Designing a minibinder for RimM, variant by variant

The target is ribosome maturation factor RimM.

Target sequence: MKVPEDLVLVGYISGAYGLNGWVRVRPYSADADALLTAKTWWLDKPEFHDVEMMQSKIHTGDVVAKLMGVAGRDAAEALKGATVQIPRSHFPALSDNEFYWVDLIGLEVENLQGEHLGQVSDMMDNGAHPILRVAVPQAAETTDPKAAPQELLIPFVEQFVITVDRTAKKITVDWGLDY

Starting binder: QELSQAQRLRIQAAKNGGPGITPKMIDEIEKVEKEVEAEARARGLTEEDEEEIDDIFERKMRELFENYLGRRRISR

Here is the predicted structure of the unmutated complex.
Amino acid sequence: MKVPEDLVLVGYISGAYGLNGWVRVRPYSADADALLTAKTWWLDKPEFHDVEMMQSKIHTGDVVAKLMGVAGRDAAEALKGATVQIPRSHFPALSDNEFYWVDLIGLEVENLQGEHLGQVSDMMDNGAHPILRVAVPQAAETTDPKAAPQELLIPFVEQFVITVDRTAKKITVDWGLDY
Amino acid sequence: QELSQAQRLRIQAAKNGGPGITPKMIDEIEKVEKEVEAEARARGLTEEDEEEIDDIFERKMRELFENYLGRRRISR
């Protein structure tokens, strides 16, 4: 079995939709982008397997989908409770200034002077824009072992974020020592 | 009070999810299981209330995964 190594859980089948074999999927993201575009879904019921997605659309906040080989309501209902996974590589392309949260976590952060500032440990949102939480490496020698780990809060805006290079796993920021 | 088999499978699939799942994220996924059981118990829900328990579970999993699957835009 050639199971993709980059599967991501994106929702689950909550039951049949109508009489003609459509399923209702409750998505885990409000945008439901992957469910609406990916042509291959992986289901874990009756056993773990791939299935071709023929059509999908938003319906009342859920996704309803016609899957190949699911011919009627009884077949669709038998899939109730199945997880829906989609390879990360099959997610729709984003614009040059958009990134999935999962793709930003763990990236190295350096400034325009080439100084290593740390790694992205998390993102937060202050209501106006996202903020990178960058974990600052501690020196091997520290004078206070009880000190909280340092972090930088760098706004995710064009003023400060110069490049995001997912291949090199690096973010370059315009961030000075005393900003 | 107890999670359904489908809910348990969804939790396990999430723990084995793709790139970017961190130990912190795994802890939060495990916390959802306990939080759903605690909320159902606090509200007196039983096995006959499966739909309402599933709604609690779905809400908590969706809140958790919105960050994981969410987009972040570099804004002007």

The structures and binding outcomes described here all come from computational prediction, and none has been measured.

What happens with the binder mutations Gly17Val and Arg62Tyr? Gly17, in a loop, grazes the target's Leu7, while Arg62, on helix 3, rests against the target's Tyr28.

Prediction: This variant is expected to be a weaker binder, so the starting design remains the parent sequence. It cannot be placed reliably on the target, leaving no contacts to explain the result.

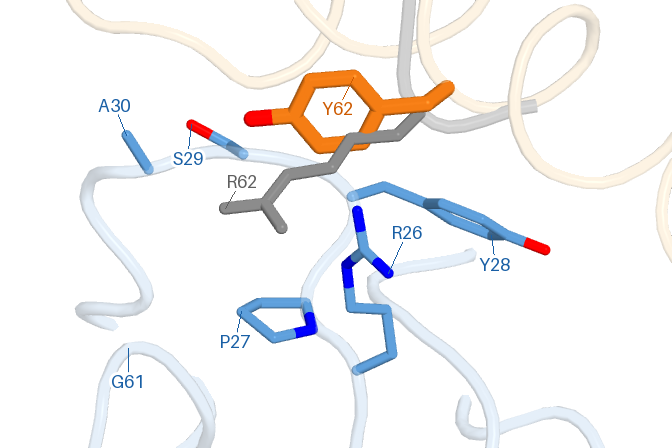
Arg62Tyr near target Pro27, Tyr28 and Ser29, with the old side chain gray, the new one orange and target residues blue. Each close-up shows one of several predicted models, with close polar atoms joined by dashes; some don't hold up in repeat predictions, and the text doesn't count them.

How do Arg43Gln and Phe65Trp fare? Arg43, on helix 2, has no consistent partner, and Phe65, on helix 3, lies against target Tyr28.

Prediction: The pair is predicted to improve binding greatly, and both mutations enter the parent sequence. Gln43 also lacks a partner, but Trp65 touches target Leu9 as well as Tyr28 and hydrogen-bonds to that leucine's backbone. The binder's Glu2, Gln5 and Arg8 gain contacts too. An aromatic ring spanning two hydrophobic side chains may help, though neither mutation is tested alone.

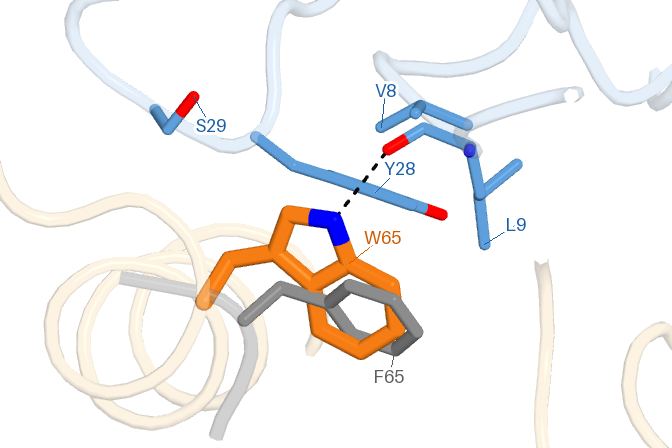
Phe65Trp beside target Leu9 and Tyr28.

What about Ile21Val with Glu50Gln? The loop residue Ile21 brushes target Leu7 and Leu9, and Glu50, on helix 3, forms a salt bridge with target Lys80.

Prediction: A much weaker binder is expected, and the parent sequence stands. Neither new residue holds a contact, the binder shifts, and its Glu2 and Gln5 lose their partners. Removing the charge or shortening the hydrophobic side chain could be responsible.

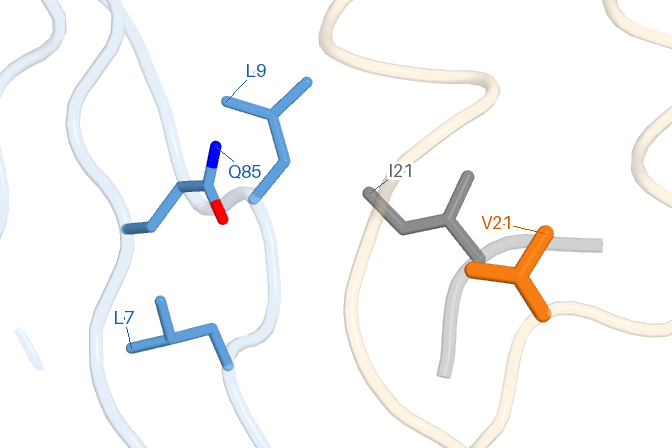
Ile21Val with target Leu7, Leu9 and Gln85.

What does Glu58Ser do alone? On helix 3, Glu58 forms a salt bridge with target Arg26 and also sits near the negatively charged target Asp62.

Prediction: It is predicted to improve binding and is carried forward. Ser58 still touches target Arg26, which now pairs with the binder's Asp54. A small, neutral side chain probably relieves charge repulsion while a neighbor takes over the salt bridge.

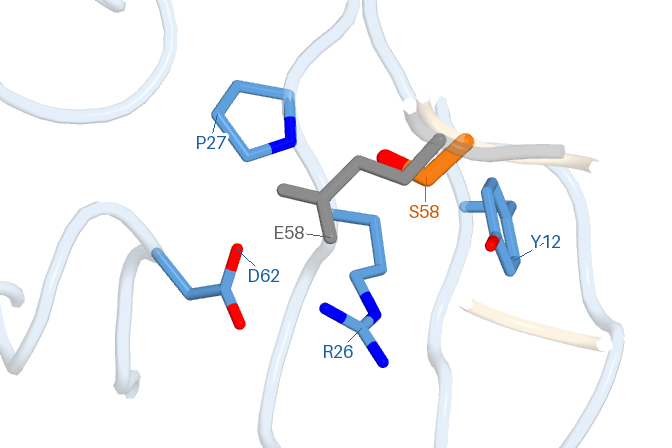
Glu58Ser near target Arg26 and Asp62.

Do Met61Leu and Arg76Met make a difference? Met61, on helix 3, leans on target Tyr28, and Arg76, at the tip of the binder's tail, pairs with target Glu158.

Prediction: Binding is predicted to stay about the same, and neither is kept. Leu61 preserves its contact, whereas Met76 only skims target Glu158. The terminal salt bridge may matter little, or new contacts with target Leu9 may offset its loss.

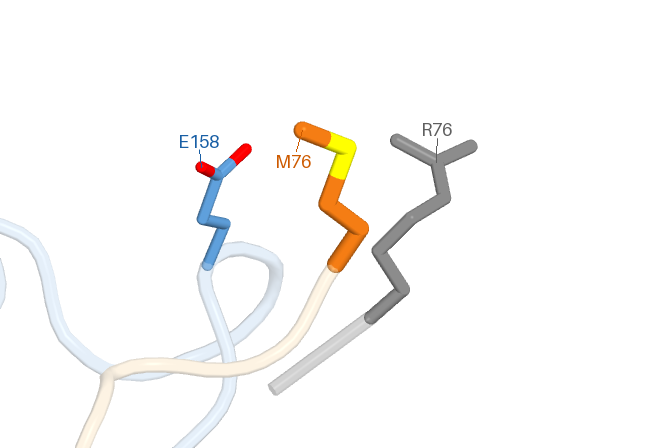
Arg76Met beside target Glu158.

What follows from Leu9Glu and Glu51His? The binder's Leu9, on helix 1, touches target Thr83, while Glu51, on helix 3, forms salt bridges with target Arg24 and Arg26.

Prediction: These mutations are predicted to impair binding and are dropped. Glu9 finds no lasting partner, and His51 hardly reaches target Arg26. Mostly uncharged histidine is probably a poor substitute for an acid beside arginines, although the lost leucine contact may also count.

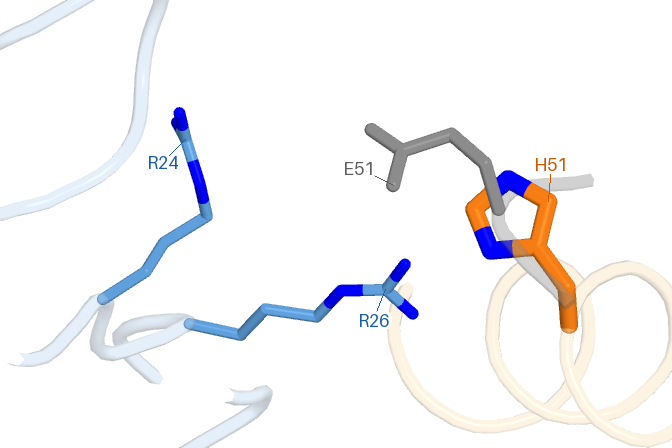
Glu51His with target Arg24 and Arg26.

How does the tail respond to Ile74Tyr? Ile74 makes a backbone hydrogen bond with target Asn97 and sits among target Phe99, Phe156, Val157, Glu158 and Val161.

Prediction: The variant is expected to bind about as well as the parent sequence, which is retained. Tyr74 keeps much of that packing and hydrogen-bonds to the backbone of target Val164, but the binder's Ser75 loses its backbone bond to target Phe156. Gains and losses may cancel.

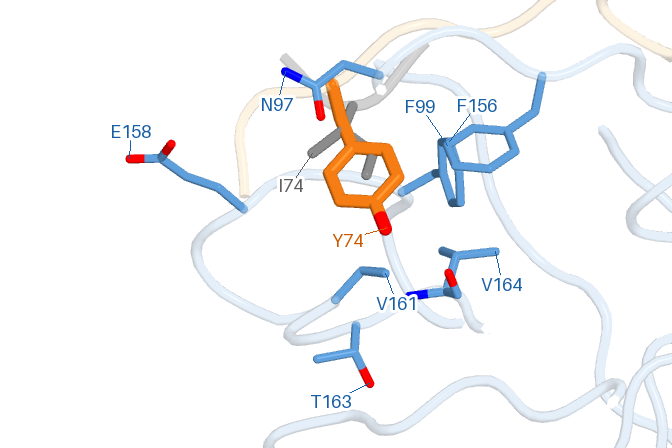
Ile74Tyr among target Phe99, Phe156, Val161 and Val164.

What is the effect of Arg8Ala plus Trp65His? Arg8, on helix 1, forms a salt bridge with target Asp44, touches target Lys45 and hydrogen-bonds to the backbone of target Gly81. Trp65 spans target Leu9 and Tyr28.

Prediction: This is expected to be a far weaker binder and is set aside. Ala8 holds nothing, and His65 keeps only target Tyr28. Alanine lacks arginine's reach and charge, and histidine offers less hydrophobic surface than tryptophan, so both could contribute.

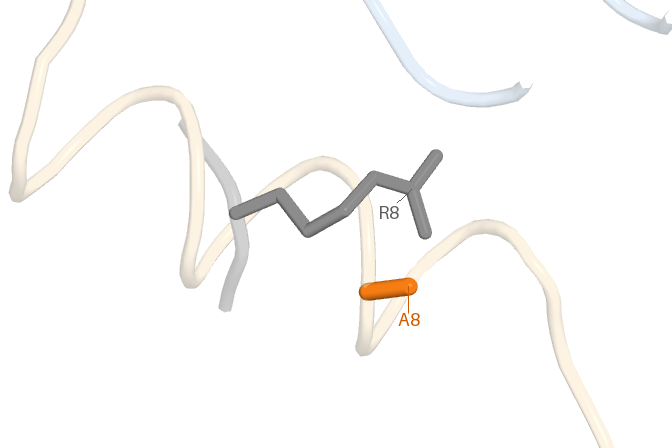
Arg8Ala, with the old binder overlaid on the new pose and no target residue close enough to draw.

Where do Asp55Glu and Leu69Ile lead? Both are on helix 3, where Asp55 pairs with target Arg26 and Leu69 nestles against target Val10, Tyr28 and Ser29.

Prediction: Predicted binding is essentially unchanged, and the parent sequence stays. Both new residues keep the same partners, suggesting that these sites tolerate a change of shape when charge or hydrophobicity is preserved.

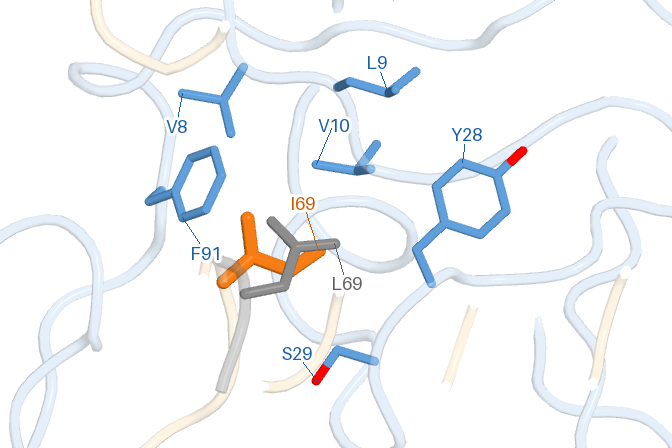
Leu69Ile near target Val10, Tyr28 and Ser29.

What if Trp65Phe is combined with Asn67Met? Trp65 contacts target Tyr28 and Leu9, including the leucine's backbone, while Asn67, also on helix 3, grazes target Trp101.

Prediction: The variant is expected to be a stronger binder and becomes the parent sequence. Phe65 loses the backbone hydrogen bond but still spans both side chains, so tryptophan appears dispensable. Met67 settles against target Met124, and the binder's Pro19 and Thr22 reach target Ile105 and Trp101, respectively. Added hydrophobic contact is a plausible cause, though the two mutations' effects cannot be separated.

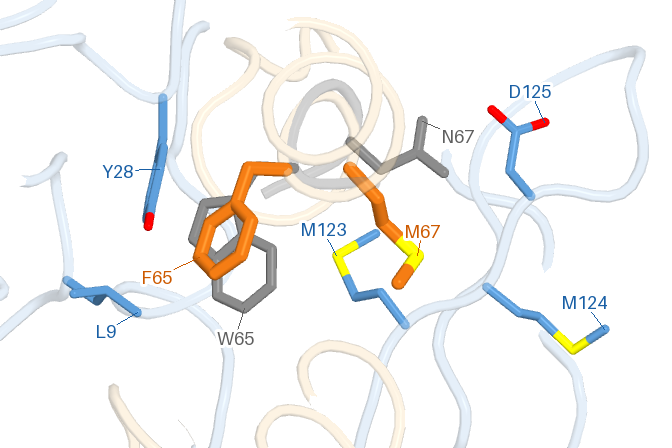
Trp65Phe and Asn67Met with target Leu9, Tyr28 and Met124, the old binder overlaid on the new pose.

How does Ser58Tyr compare? Ser58 contacts target Arg26.

Prediction: It is predicted to impair binding, so serine stays. Tyr58 touches target Tyr12, Arg26, Pro27 and Tyr28 and hydrogen-bonds to the proline's backbone, but the binder shifts and its Glu2 and Gln5 lose contacts. The bulky ring seems to gain local packing at the expense of the overall fit.

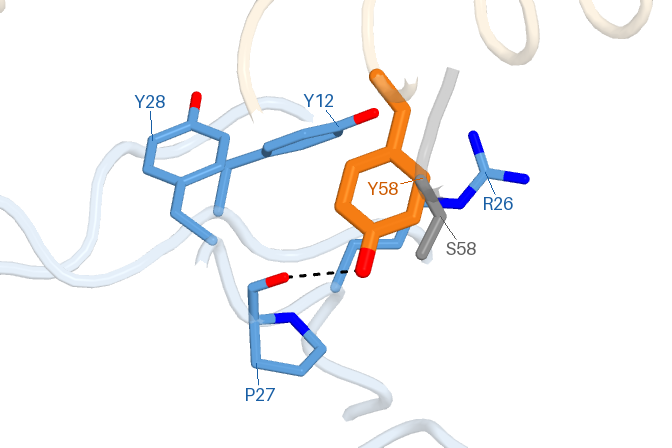
Ser58Tyr among target Tyr12, Arg26, Pro27 and Tyr28.

What comes of Arg8Asn and Thr22Ile? Arg8 engages target Asp44, Lys45 and Gly81, and the loop residue Thr22 lies against target Trp101.

Prediction: The pair is predicted to impair binding severely and is discarded. Neither replacement maintains a contact. Like alanine, asparagine is neutral and probably too short to stand in for Arg8, though the loss at position 22 may add to the cost.

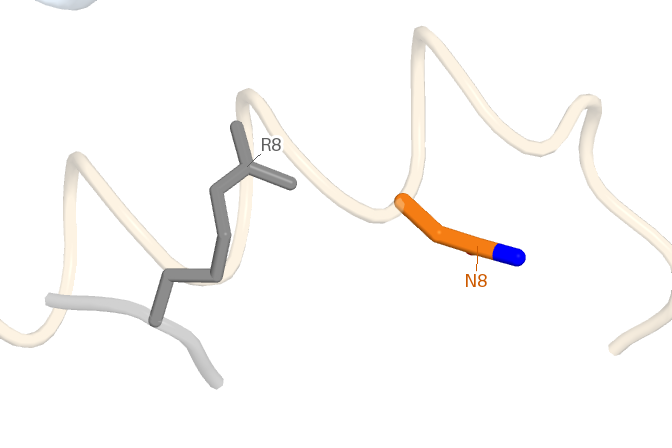
Arg8Asn, with the old binder superimposed on the new pose and no target residue near enough to show.

What does Arg71Gln change? In the tail, Arg71 forms salt bridges with target Asp31 and Asp33 and touches target Leu94 and Glu98.

Prediction: A weaker binder is expected, and arginine is retained. Gln71 instead meets target Val8 and the backbone of target Leu9 as the binder shifts. The acidic patch likely needs a positive charge to hold the tail in place.

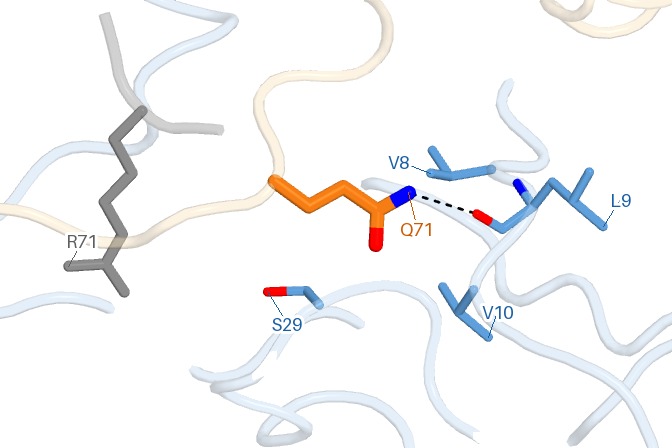
Arg71Gln near target Val8 and Leu9, the old binder overlaid on the new pose.

How about Arg62Tyr together with Ile74Val? Arg62 now hydrogen-bonds to the backbones of target Pro27 and Gly61 and rests on target Tyr28. Ile74 occupies the patch around target Phe99 and Phe156.

Prediction: The combination is predicted to impair binding and is not adopted. Tyr62 lies along target Tyr28, Ser29 and Ala30 without arginine's hydrogen bonds. Val74 keeps its packing but loses the backbone bond to target Asn97. Either loss could explain the decline.

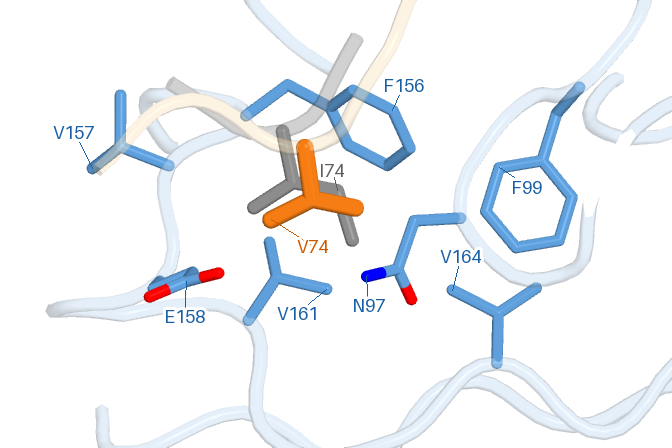
Ile74Val among target Asn97, Phe99, Phe156 and Val161.

What do Arg8Asn and Arg62Thr do together? Arg8 pairs with target Asp44 and bonds to the backbone of target Gly81, while Arg62 bonds to those of target Pro27 and Gly61.

Prediction: The result is expected to be a much weaker binder, leaving the parent sequence unchanged. Asn8 only brushes target Asp44 and Lys45, and Thr62 scarcely meets target Pro27 and Tyr28. Both sites may depend on arginine's length and hydrogen-bond donors.

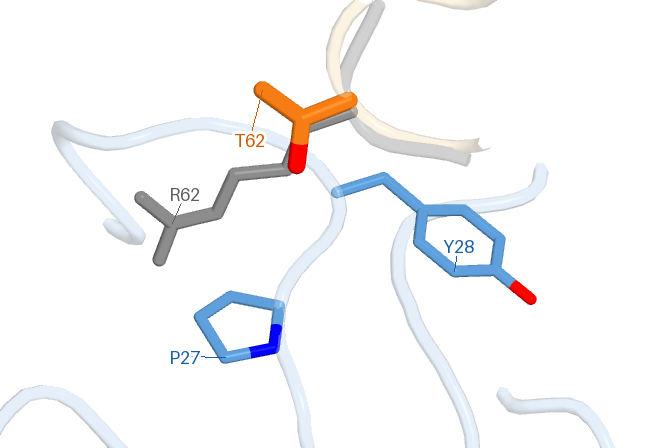
Arg62Thr beside target Pro27 and Tyr28, the old binder overlaid on the new pose.

What happens when Ser58Tyr accompanies Arg71His? Ser58 touches target Arg26, and Arg71 pairs with target Asp31 and Asp33.

Prediction: The mutations are predicted to impair binding sharply, and neither is kept. Tyr58 makes the same contacts as when introduced alone, while His71 gives up the salt bridges and lies against target Val10 and Tyr100. The drop exceeds that for Ser58Tyr alone, again suggesting that charge matters at position 71.

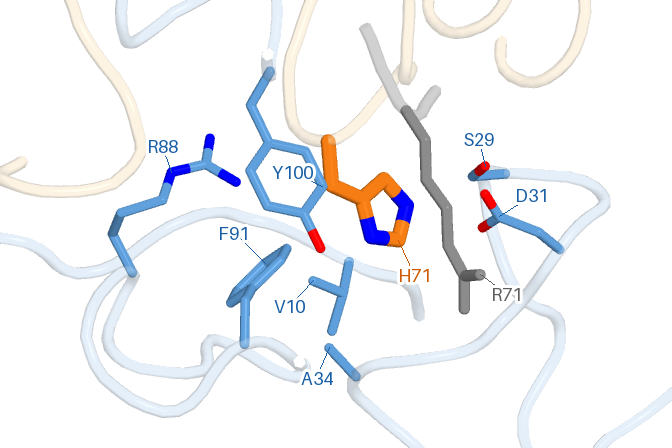
Arg71His with target Val10, Asp31 and Tyr100, the old binder overlaid on the new pose.

How do Leu9Thr and Met67Val perform? The binder's Leu9 lightly touches the target's Leu9, Thr83 and Gln85, and Met67 sits against target Met124.

Prediction: This variant is expected to be a weaker binder and is passed over. Thr9 just grazes target Asp44, and Val67 leaves target Met124 for a faint contact with target Trp101. Valine, like the original asparagine, may lack methionine's reach, but helix 1 also rearranges its contacts, so the cause is uncertain.

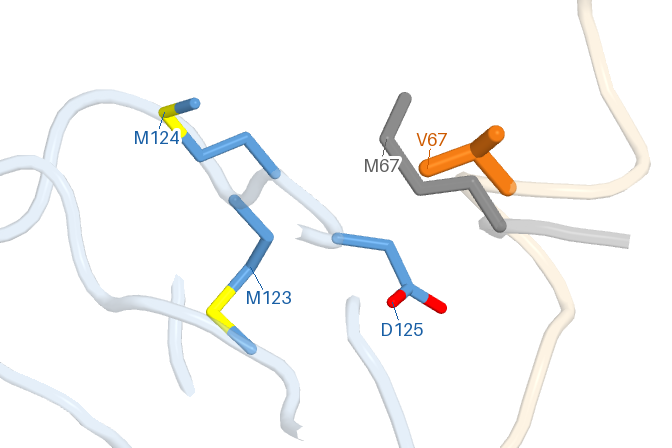
Met67Val near target Met123, Met124 and Asp125.

The best design overall carries Arg43Gln, Glu58Ser and Asn67Met, with position 65 back at phenylalanine. It is expected to be a far stronger binder than the starting design, and its interface is predicted with confidence.

Final binder: QELSQAQRLRIQAAKNGGPGITPKMIDEIEKVEKEVEAEARAQGLTEEDEEEIDDIFSRKMRELFEMYLGRRRISR

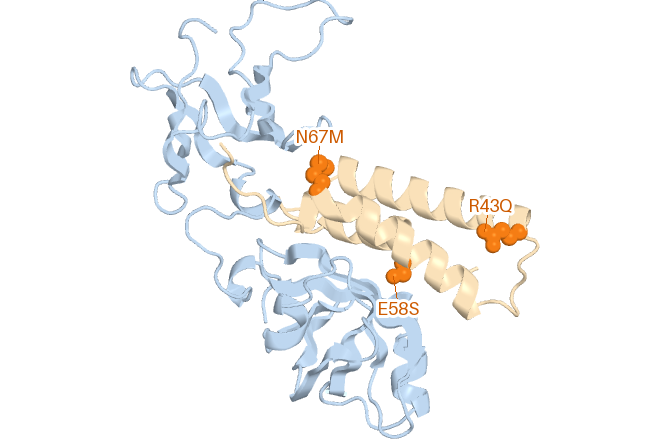
The final complex, with the target pale blue, the binder pale orange and side chains that differ from the start as orange spheres.

The predictions favor a binder that matches RimM's charged patches. Arg71 facing target Asp31 and Asp33 has the most direct support. Arg8 by target Asp44, Arg62 reaching the target backbone, and acids at positions 50 and 51 facing target Lys80, Arg24 and Arg26 also appear important, though these are only changed in pairs.

For packing, the predictions favor phenylalanine or tryptophan at 65 across target Leu9 and Tyr28, a long hydrophobic side chain at 67 toward target Met124, and isoleucine or tyrosine at 74 against target Phe99 and Phe156. Position 58 does best with small, neutral serine, while 55, 61 and 69 appear to accept similar residues. The changes to avoid are replacing the anchoring arginines, neutralizing the acids at 50 and 51, and putting an acid or a bulky ring at 58, even when it adds local contacts.